Client: My target is a DUF5615 family PIN-like protein from a Nitrospirota bacterium, possibly just one domain of it.

Target sequence: MRFLVDENLPFSLTQLLREFNHDVFDVADSSLRGSPDERLWKLSARESRVIITKDLDFPFPHISPYPPGLILIRVPDFFTGEQITRLFSKALKTMNLEDLKGQIIVVSPGQIRFRPLQSK

Starting minibinder sequence: QPFDVREEPGPHGSTIIYIDPPNADYLEDLGPEELAELAEFLARYDAEYDRFYAEVAEILAAQ

Predicted complex (target, then binder):
């Protein structure tokens, strides 16, 4: 599966996804570091990448076409990168990756929440 | 399954999966202050999230 990992997430999360043979665009390790979130939204839609972010400003429902999916990681500020990566690893073991398509998925301590990104 | 998983319907066509207790290893060694911060975070989080989904649902319905 193809992902875009936002710059506020730990590199260990990118490494985890690559160990599972996913194609990951890591914003922090790219020329797009510091880009506005709307630019990342458009890029992810163009390249068919599921966005992974901590930023509540996603999604942008008025900007079409949409990315294939969005994963929002919601944790308290005291969480370390290691704790975020462990949380995400557990979530990946719980969900079927095919269920990411067309979904907004919120990963938080103790729960995963799914909602269609589009009405259809 | 390696985890106790409970699914419930959520607001605006969402599905919520509760994961008990497999997330304990990332919560290990949290003190009372950090556990209180986590509880406050989760309480605020649901309200913000529901507002966000309501906005997305309205936009999609108008198309």
């Amino acid at each position: 599966m193809r992902f875009l990992v936002d710059e506020n997430l730990p590199f260990s999360l990118t490494q985890l996804l690559r160990e599972f043979n996913h194609d990951v665009f890591d914003v922090a390790d790219s020329s797009l570091r510091g880009s506005p979130d709307e630019r990342l939204w458009k890029l992810s839609a163009r390249e068919s990448r599921v966005i992974i972010t901590k930023d509540l400003d996603f999604p942008f429902p008025h900007i079409s076409p949409y990315p294939p999916g969005l994963i929002l990681i919601r944790v308290p500020d005291f969480f370390t990168g290691e704790q975020i990566t462990r949380l995400f690893s557990k979530a990946l073991k719980t969900m079927n990756l095919e269920d990411l398509k067309g979904q907004i998925i919120v990963v938080s301590p103790g729960q995963i929440r799914f909602r269609p990104l589009q009405s259809k | 399954q390696p985890f106790d998983v409970r699914e419930e319907p959520g607001p605006h066509g969402s599905t919520i999966i509760y994961i008990d207790p497999p997330n304990a290893d990332y919560l290990e060694d949290l003190g009372p202050e950090e556990l209180a911060e986590l509880a406050e975070f989760l309480a605020r989080y649901d309200a913000e999230y529901d507002r966000f989904y309501a906005e997305v649902a309205e936009i999609l319905a108008a198309q």

What is the site like?

Consultant: It centres on target strands carrying Leu72, Arg74, Ile104, Val106, Ser108 and Gln111 through Arg115. Around them lie loop residues such as Pro61, Pro76, Phe78 and Pro109, and helical ones such as Arg86, Lys90 and Thr94. All structures and outcomes here come from computation, with nothing measured in the laboratory. Each trial is compared with the baseline, the best design up to that point.

Client: The first trial makes Leu42→Tyr and Asp50→Thr in the binder's helix. What do those residues touch?

Consultant: The starting design has no reliable placement on the target, so I can't assign contacts. With both changes it ranks about the same and still lacks a settled pose. The start remains the baseline.

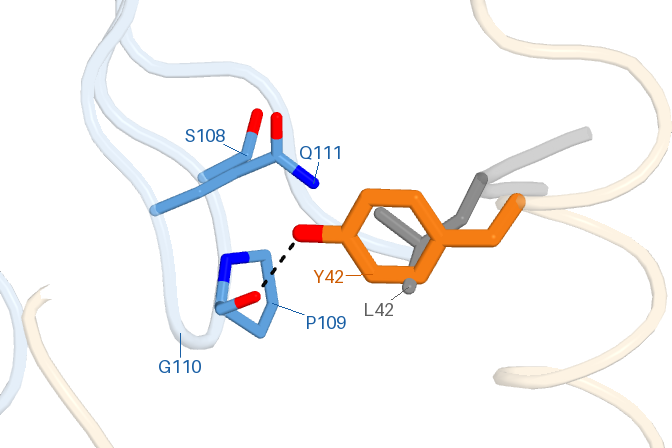
Leu42→Tyr near target Ser108, Pro109, Gly110 and Gln111, with the old side chain gray, the new one orange and target residues blue. Dashes in these pictures mark polar contacts in a single prediction; the description keeps to bonds found in a majority of the models.

Client: What about Tyr45→Ala and Tyr49→Phe, in the same helix?

Consultant: Again the old contacts are unknown. The pair brings a large predicted gain and becomes the baseline. Phe49 rests against target Arg74, Val106, Ser108, Gln111 and Arg113, while Ala45 just grazes Gln111. Shedding a bulky ring and a hydroxyl may let the helix sit closer, though I can't divide the credit.

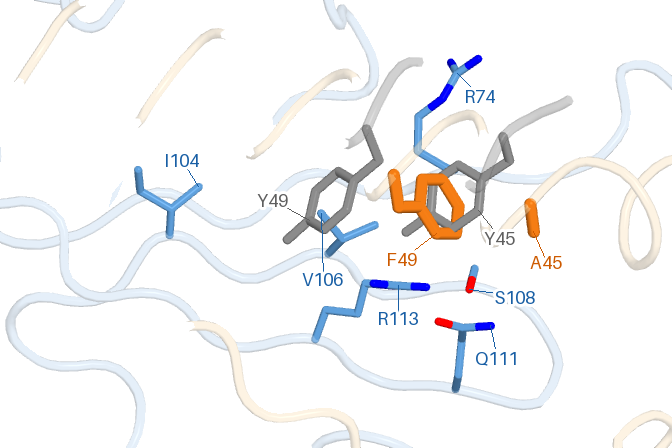
Tyr49→Phe and Tyr45→Ala with target Arg74, Ile104, Val106, Ser108, Gln111 and Arg113.

Client: Next come Tyr18→Leu in the binder's second strand and Glu37→Trp in its helix.

Consultant: Tyr18 lies against target Gln111, and Glu37 against Phe78. The variant ranks lower and is set aside. Trp37 reaches Pro76 as well as Phe78, but Leu18 only brushes Gln111 and Ile112. The pose shifts, and binder His12 and Ile16 lose their hold on the target strand, which may outweigh the added packing.

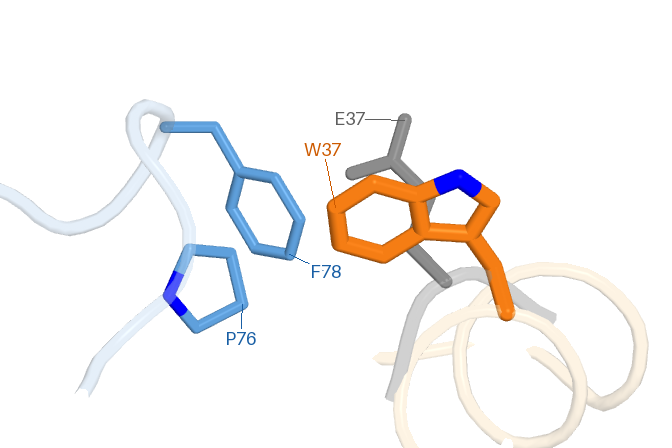
Glu37→Trp with target Pro76 and Phe78, the old binder overlaid on the new pose.

Client: And Tyr53→Phe alone, farther along the helix?

Consultant: Tyr53 packs against target Ile104, Val106, Arg113 and Arg115, and hydrogen-bonds to the backbone of Ile104 and Arg113. The change is predicted to improve binding greatly, so it is carried forward. Phe53 sits against Val106, Arg113, Phe114 and Arg115, without those bonds. Burying a hydroxyl means stripping away its water, and here the hydrogen bonds may not repay that cost.

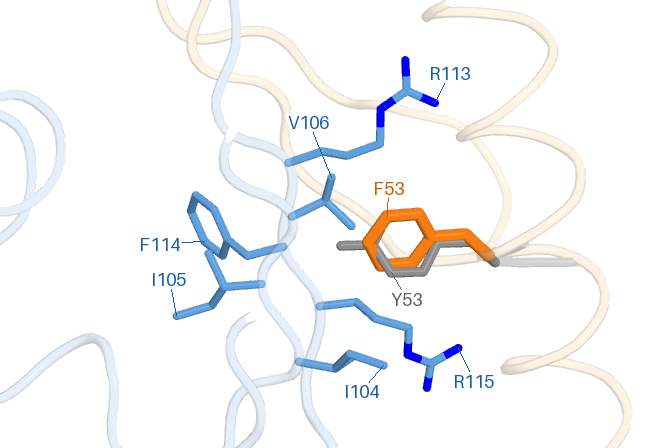
Tyr53→Phe among target Ile104, Ile105, Val106, Arg113, Phe114 and Arg115.

Client: How do Ser14→Thr, Tyr26→Phe and Asp46→Glu fare together?

Consultant: Ser14, in the strand, touches target Arg113. Tyr26, in a loop, packs against Phe79, Arg86 and Leu87. Asp46, in the helix, hydrogen-bonds to Gln111 and forms a salt bridge with Arg113. The trio ranks higher, and all three enter the baseline. Thr14 spans Arg113, Phe114 and Arg115, Glu46 keeps both polar links, and Phe26 retains only a light touch on Arg86. Threonine's extra methyl and its preference for strands could help, but no change is isolated.

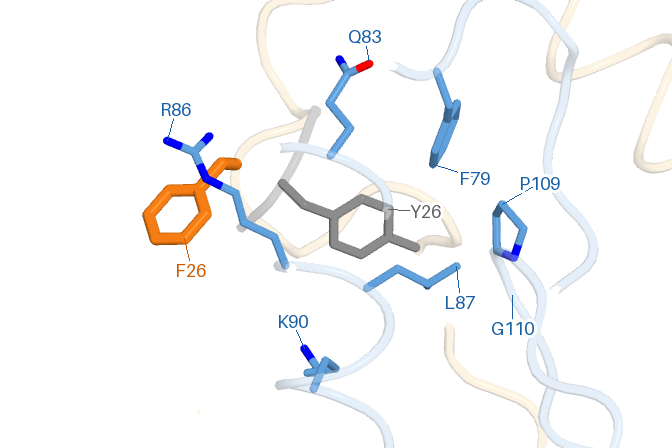
Tyr26→Phe with target Phe79, Gln83, Arg86, Leu87, Lys90, Pro109 and Gly110.

Client: What happens with Phe41→Asp and Glu55→Arg, both in the helix?

Consultant: Phe41 covers target Arg74, Val75, Pro76, Ser108 and Pro109, whereas Glu55 has no lasting contact. This is a predicted loss, and the baseline stands. Asp41 forms a salt bridge with Arg74 but otherwise touches only Pro76, and Arg55 finds no partner. The missing ring is the likelier cause.

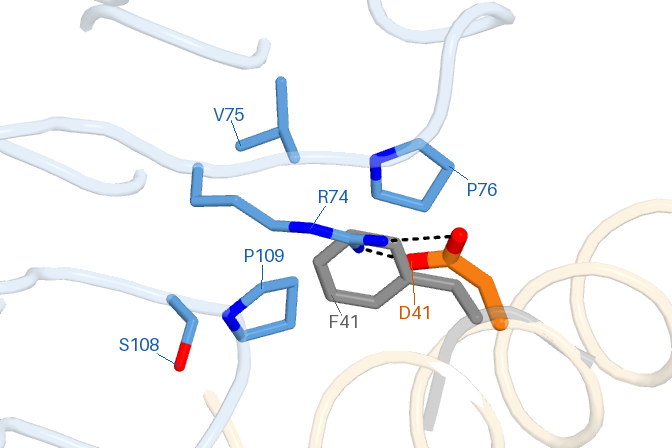
Phe41→Asp with target Arg74, Val75, Pro76, Ser108 and Pro109.

Client: Suppose the helix takes Leu42→Asp and Ala57→Asp.

Consultant: Leu42 only skims target Pro109, and Ala57 skims Arg115. The variant is predicted to bind more weakly and is dropped. Asp42 still skims Pro109 and Asp57 pairs with Arg115, but binder Thr14 and Ile16 lose packing along the target strand. Aspartate is a poor helix former, which may cost more than the salt bridge earns.

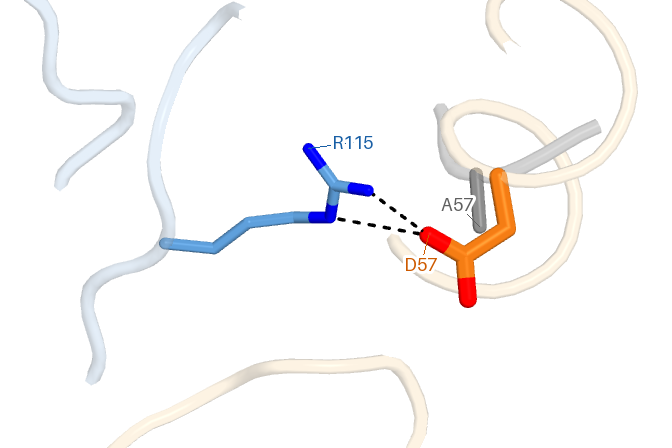
Ala57→Asp beside target Arg115.

Client: What does Phe41→Asp do by itself?

Consultant: It removes the ring lying across target Arg74, Val75, Pro76, Ser108 and Pro109. The design ranks lower, so Phe41 stays. Asp41 again pairs with Arg74 and touches Pro76, and this time the loss belongs to one change. The patch appears to value broad nonpolar cover above a complementary charge.

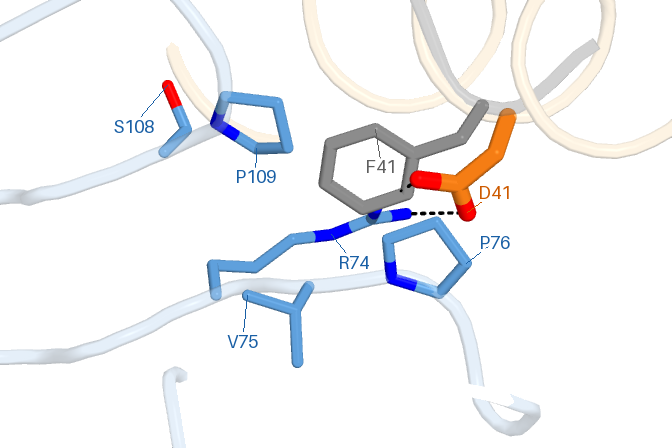
Phe41→Asp alone, with target Arg74, Val75, Pro76, Ser108 and Pro109.

Client: And Phe53→Trp?

Consultant: In the current baseline, Phe53 contacts target Ile104, Val106, Arg113 and Arg115. Tryptophan is predicted to impair binding and isn't kept. It holds those contacts and adds Phe114, but binder Glu46 loses its hydrogen bond to Gln111 and Phe41 leaves Ser108. The larger ring may nudge the helix out of place. Both tyrosine and tryptophan add bulk and a polar group, and both trail phenylalanine here.

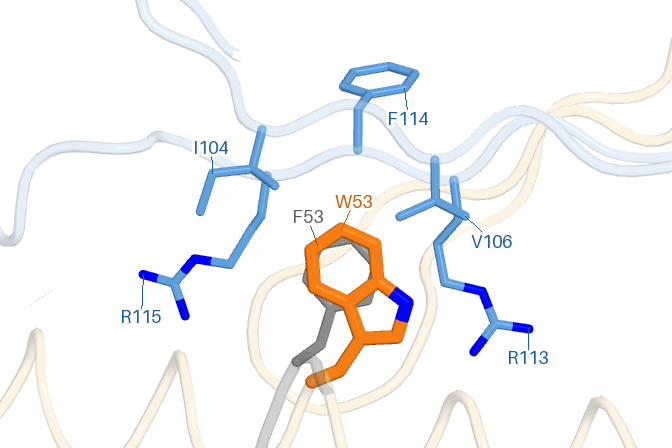
Phe53→Trp among target Ile104, Val106, Arg113, Phe114 and Arg115.

Client: How about Leu30→His, in the loop before the helix?

Consultant: Leu30 leans on target Phe78. The change gives a predicted loss, so leucine remains. His30 still touches Phe78 and adds a hydrogen bond to Gln83, while binder Phe41 slips off Ser108. A greasy side chain probably suits Phe78 better, and a hydrogen bond at the rim must compete with water.

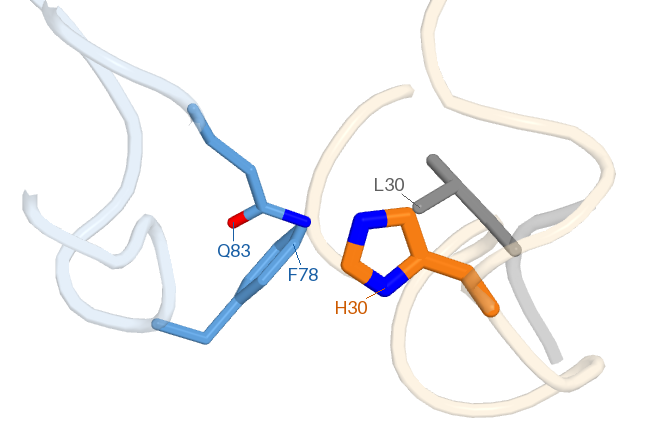
Leu30→His with target Phe78 and Gln83.

Client: The next trial combines His12→Asp in a loop with Leu35→Arg in the helix.

Consultant: His12 hydrogen-bonds through its backbone to target Arg115, and Leu35 has no regular partner. The ranking is essentially unchanged, and so is the baseline. Asp12 keeps the bond, and Arg35 stays clear of the target. Neither side chain seems to do much at the interface, which would explain the tolerance.

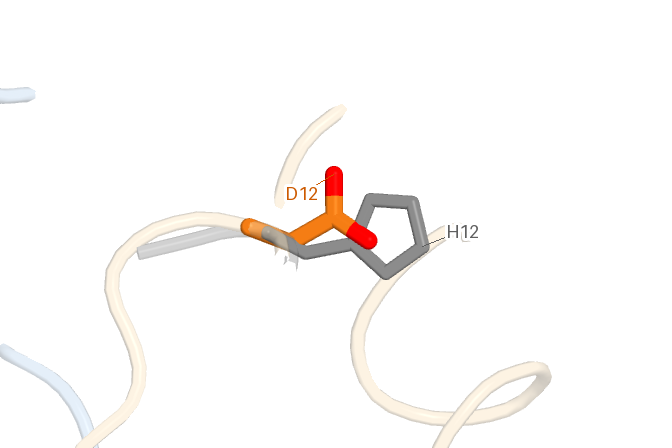
His12→Asp, with no target residue near enough to draw.

Client: What of Asp29→Glu, Phe41→Asp and Ala57→Asp together?

Consultant: Asp29, in a loop, makes no stable contact. Phe41 covers its patch around target Pro76, and Ala57 grazes Arg115. The combination ranks lower and is discarded. Glu29, Asp41 and Asp57 form salt bridges with Arg86, Arg74 and Arg115, respectively. Even so, they apparently can't make up for the missing ring and the reduced packing by binder Thr14 and Ile16.

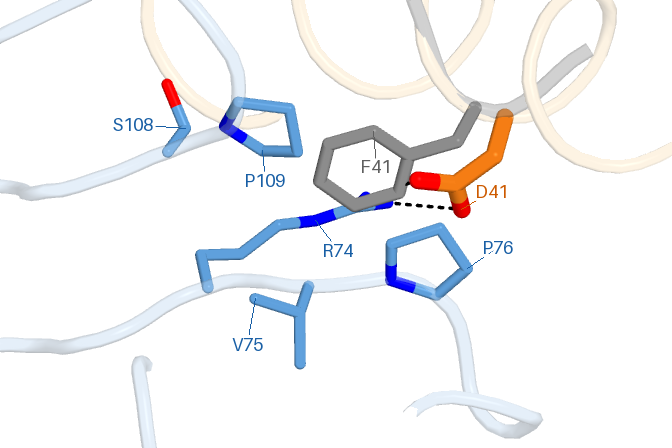
Phe41→Asp from this combination, with target Arg74, Val75, Pro76, Ser108 and Pro109.

Client: And Ile16→Leu, in the binder's strand?

Consultant: Ile16 packs against target Gln111 and Arg113. Weaker binding is predicted, so isoleucine stays. Leu16 touches only Arg113, and nearby Thr14 loses its own contact with that arginine. Isoleucine branches next to the backbone, which favors a strand and may position both side chains better.

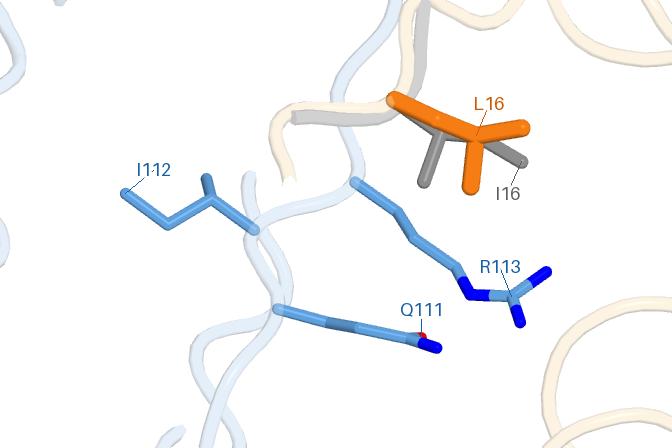
Ile16→Leu beside target Gln111, Ile112 and Arg113.

Client: Now take Asp25→Pro, Asp29→Glu and Phe41→Asp.

Consultant: Asp25, in a loop, packs against target Lys90 and forms a salt bridge with it. Asp29 has no firm partner, and Phe41 spans its usual patch. The result is a predicted loss, and nothing carries forward. Pro25 and Glu29 merely brush Arg86, while Asp41 pairs with Arg74. Losing the Lys90 bridge may hurt, but Phe41→Asp already lowers the ranking alone, so the loop changes are hard to judge.

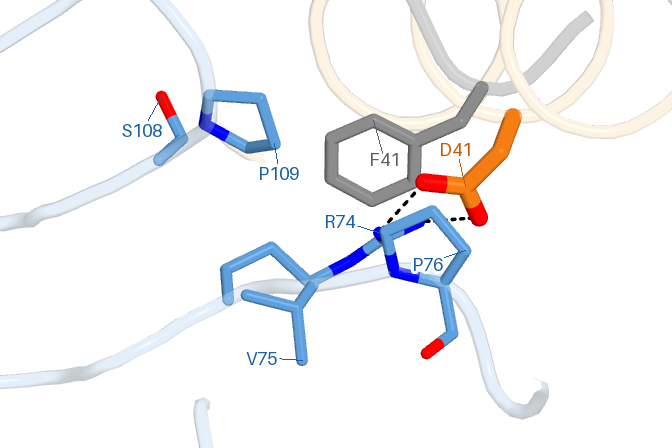
Phe41→Asp in this variant, with target Arg74, Val75, Pro76, Ser108 and Pro109.

Client: What do Phe26→Tyr and Phe49→Tyr do?

Consultant: Phe26 lightly touches target Arg86, while Phe49 lies against Arg74, Val106, Ser108, Gln111 and Arg113. Restoring both tyrosines is predicted to impair binding, so the phenylalanines stay. Tyr26 packs against Phe79, Arg86, Leu87, Lys90 and Pro109 and hydrogen-bonds to the Gly110 backbone, while Tyr49 loses Gln111. A hydroxyl may fit poorly at 49, as it seems to at 53, but either change could be responsible.

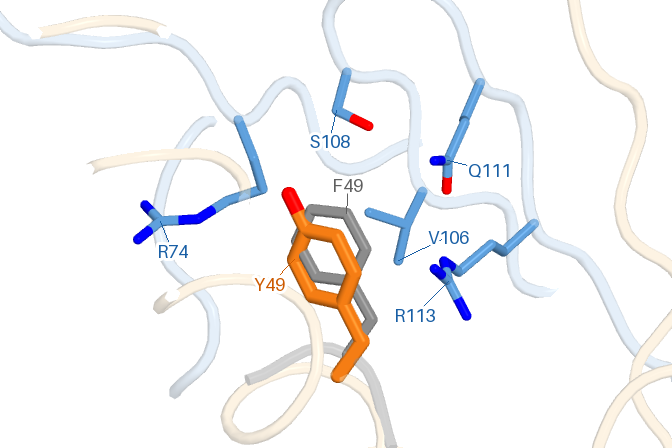
Phe49→Tyr with target Arg74, Val106, Ser108, Gln111 and Arg113.

Client: And Phe41→Glu, Glu46→Tyr and Glu48→Trp, all in the helix?

Consultant: Phe41 covers the Pro76 patch, Glu46 links to target Gln111 and Arg113, and Glu48 touches Leu56 and pairs with Arg74. The predicted loss is large, and the variant is rejected. It has no dependable pose, so new contacts can't be described. Removing an anchoring ring and two salt bridges at once is a plausible cause.

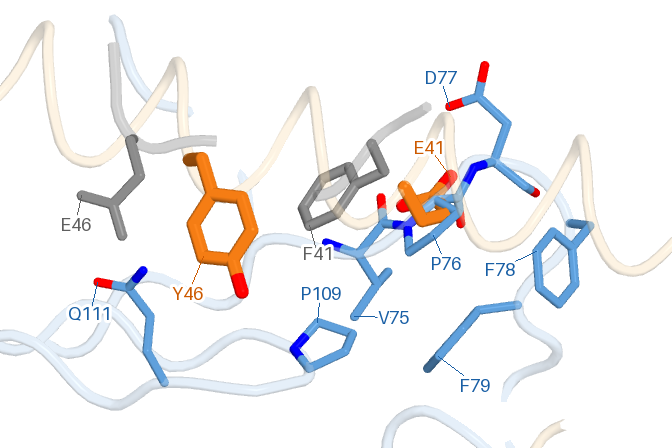
Phe41→Glu and Glu46→Tyr overlaid on the earlier pose, with target Val75, Pro76, Asp77, Phe78, Phe79, Pro109 and Gln111.

Client: What about Glu46→Arg on its own?

Consultant: Glu46 has its hydrogen bond to target Gln111 and its salt bridge with Arg113. Arginine ranks lower and is not adopted. Both links vanish, and Arg46 puts a positive charge close to Arg113. Repulsion likely replaces attraction, consistent with aspartate and glutamate both pairing there.

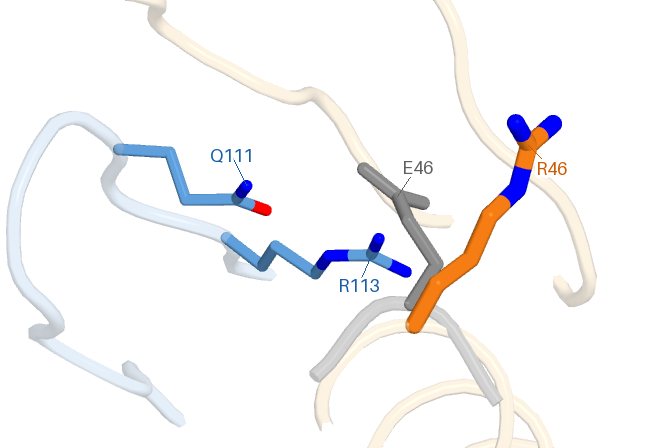
Glu46→Arg beside target Gln111 and Arg113.

Client: Then there are Ile19→Glu in the strand, with Glu48→Asp and Asp50→Asn in the helix.

Consultant: Ile19 packs against target Ile112 and makes a main-chain hydrogen bond with Gly110. Glu48 contacts Leu56 and Arg74, and Asp50 just reaches Arg113. This design is predicted to bind far more weakly, so the baseline holds. Glu19 turns to Gln111 instead, Asp48 and Asn50 have no lasting contacts, and binder Thr14 leaves Arg113, Phe114 and Arg115. The strand pairing seems disrupted, and Asp48 may be too short to reach Arg74, though the effects can't be separated.

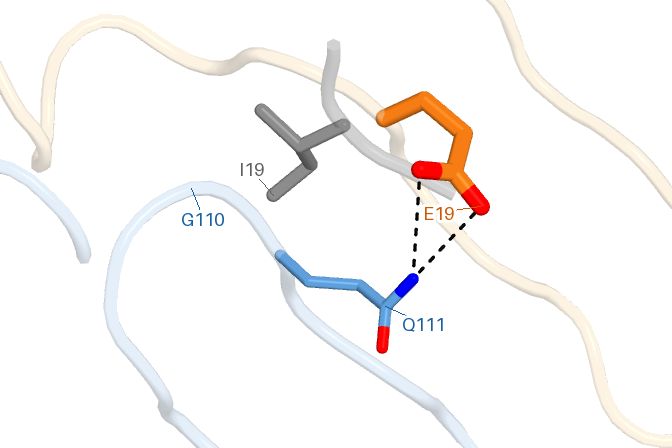
Ile19→Glu with target Gly110 and Gln111, the old binder overlaid on the new pose.

Client: And Ile59→Val, near the end of the helix?

Consultant: Ile59 touches target Pro61 and His62. The change is neutral in the predictions, and the baseline keeps isoleucine. Val59 retains Pro61 but not His62, and binder Leu60 loses Pro61. These peripheral contacts probably contribute little.

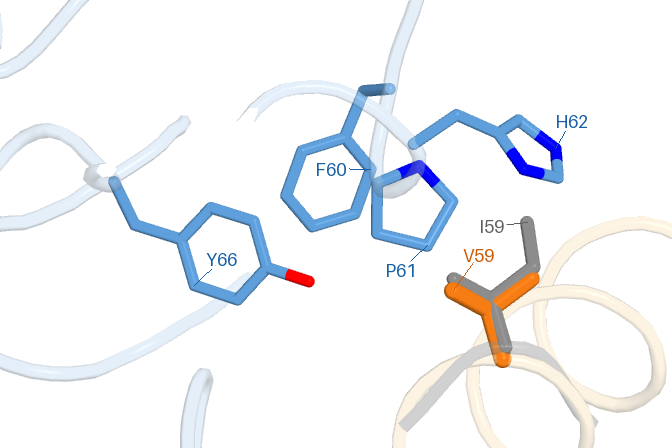
Ile59→Val with target Phe60, Pro61, His62 and Tyr66.

Client: Which design is best overall?

Consultant: The one carrying Ser14→Thr, Tyr26→Phe, Tyr45→Ala, Asp46→Glu, Tyr49→Phe and Tyr53→Phe. It ranks far above the start, and its interface is predicted with confidence.

Final sequence: QPFDVREEPGPHGTTIIYIDPPNADFLEDLGPEELAELAEFLARAEAEFDRFFAEVAEILAAQ

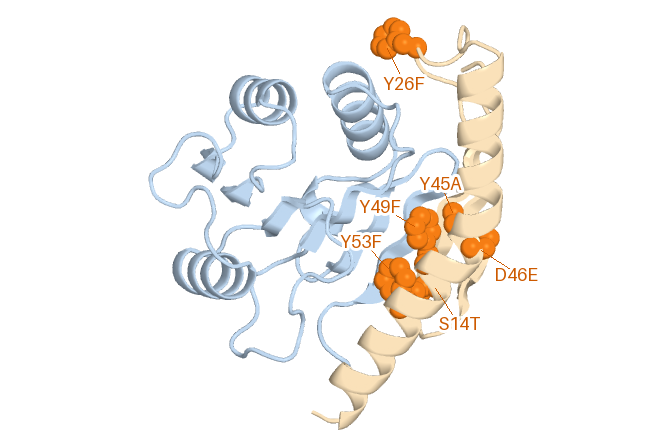
The whole final complex, with the target pale blue, the binder pale orange and side chains that differ from the start as orange spheres.

Client: So what does this target want from a binder?

Consultant: The predictions favor a helix that lays nonpolar rings across the target's strands. Binder Phe41 covers the Pro76 patch, Phe49 and Phe53 lie over Val106 and Arg113, and Phe52, never varied, meets Leu56, Leu72, Ile104 and Val106. A small Ala45 accompanies them. Alongside runs a binder strand whose residues 15, 17 and 19 pair by backbone with target Phe114, Ile112 and Gly110, with the branched side chains of Thr14, Ile16, Ile17 and Ile19 supplying packing.

They also favor an acid at binder position 46 facing target Arg113, and leucine over histidine at 30 against Phe78. Binder Glu48 and Asp25 pair with Arg74 and Lys90, though neither is varied alone. Positions 12, 35 and 59 tolerate the changes tried.

They disfavor trading the ring at 41 for an acid, tyrosine or tryptophan at 53, leucine at 16, arginine at 46, and probably tyrosine at 49. Although the site is rich in arginine, new salt bridges bring no predicted gain in these trials when they come at the expense of packing.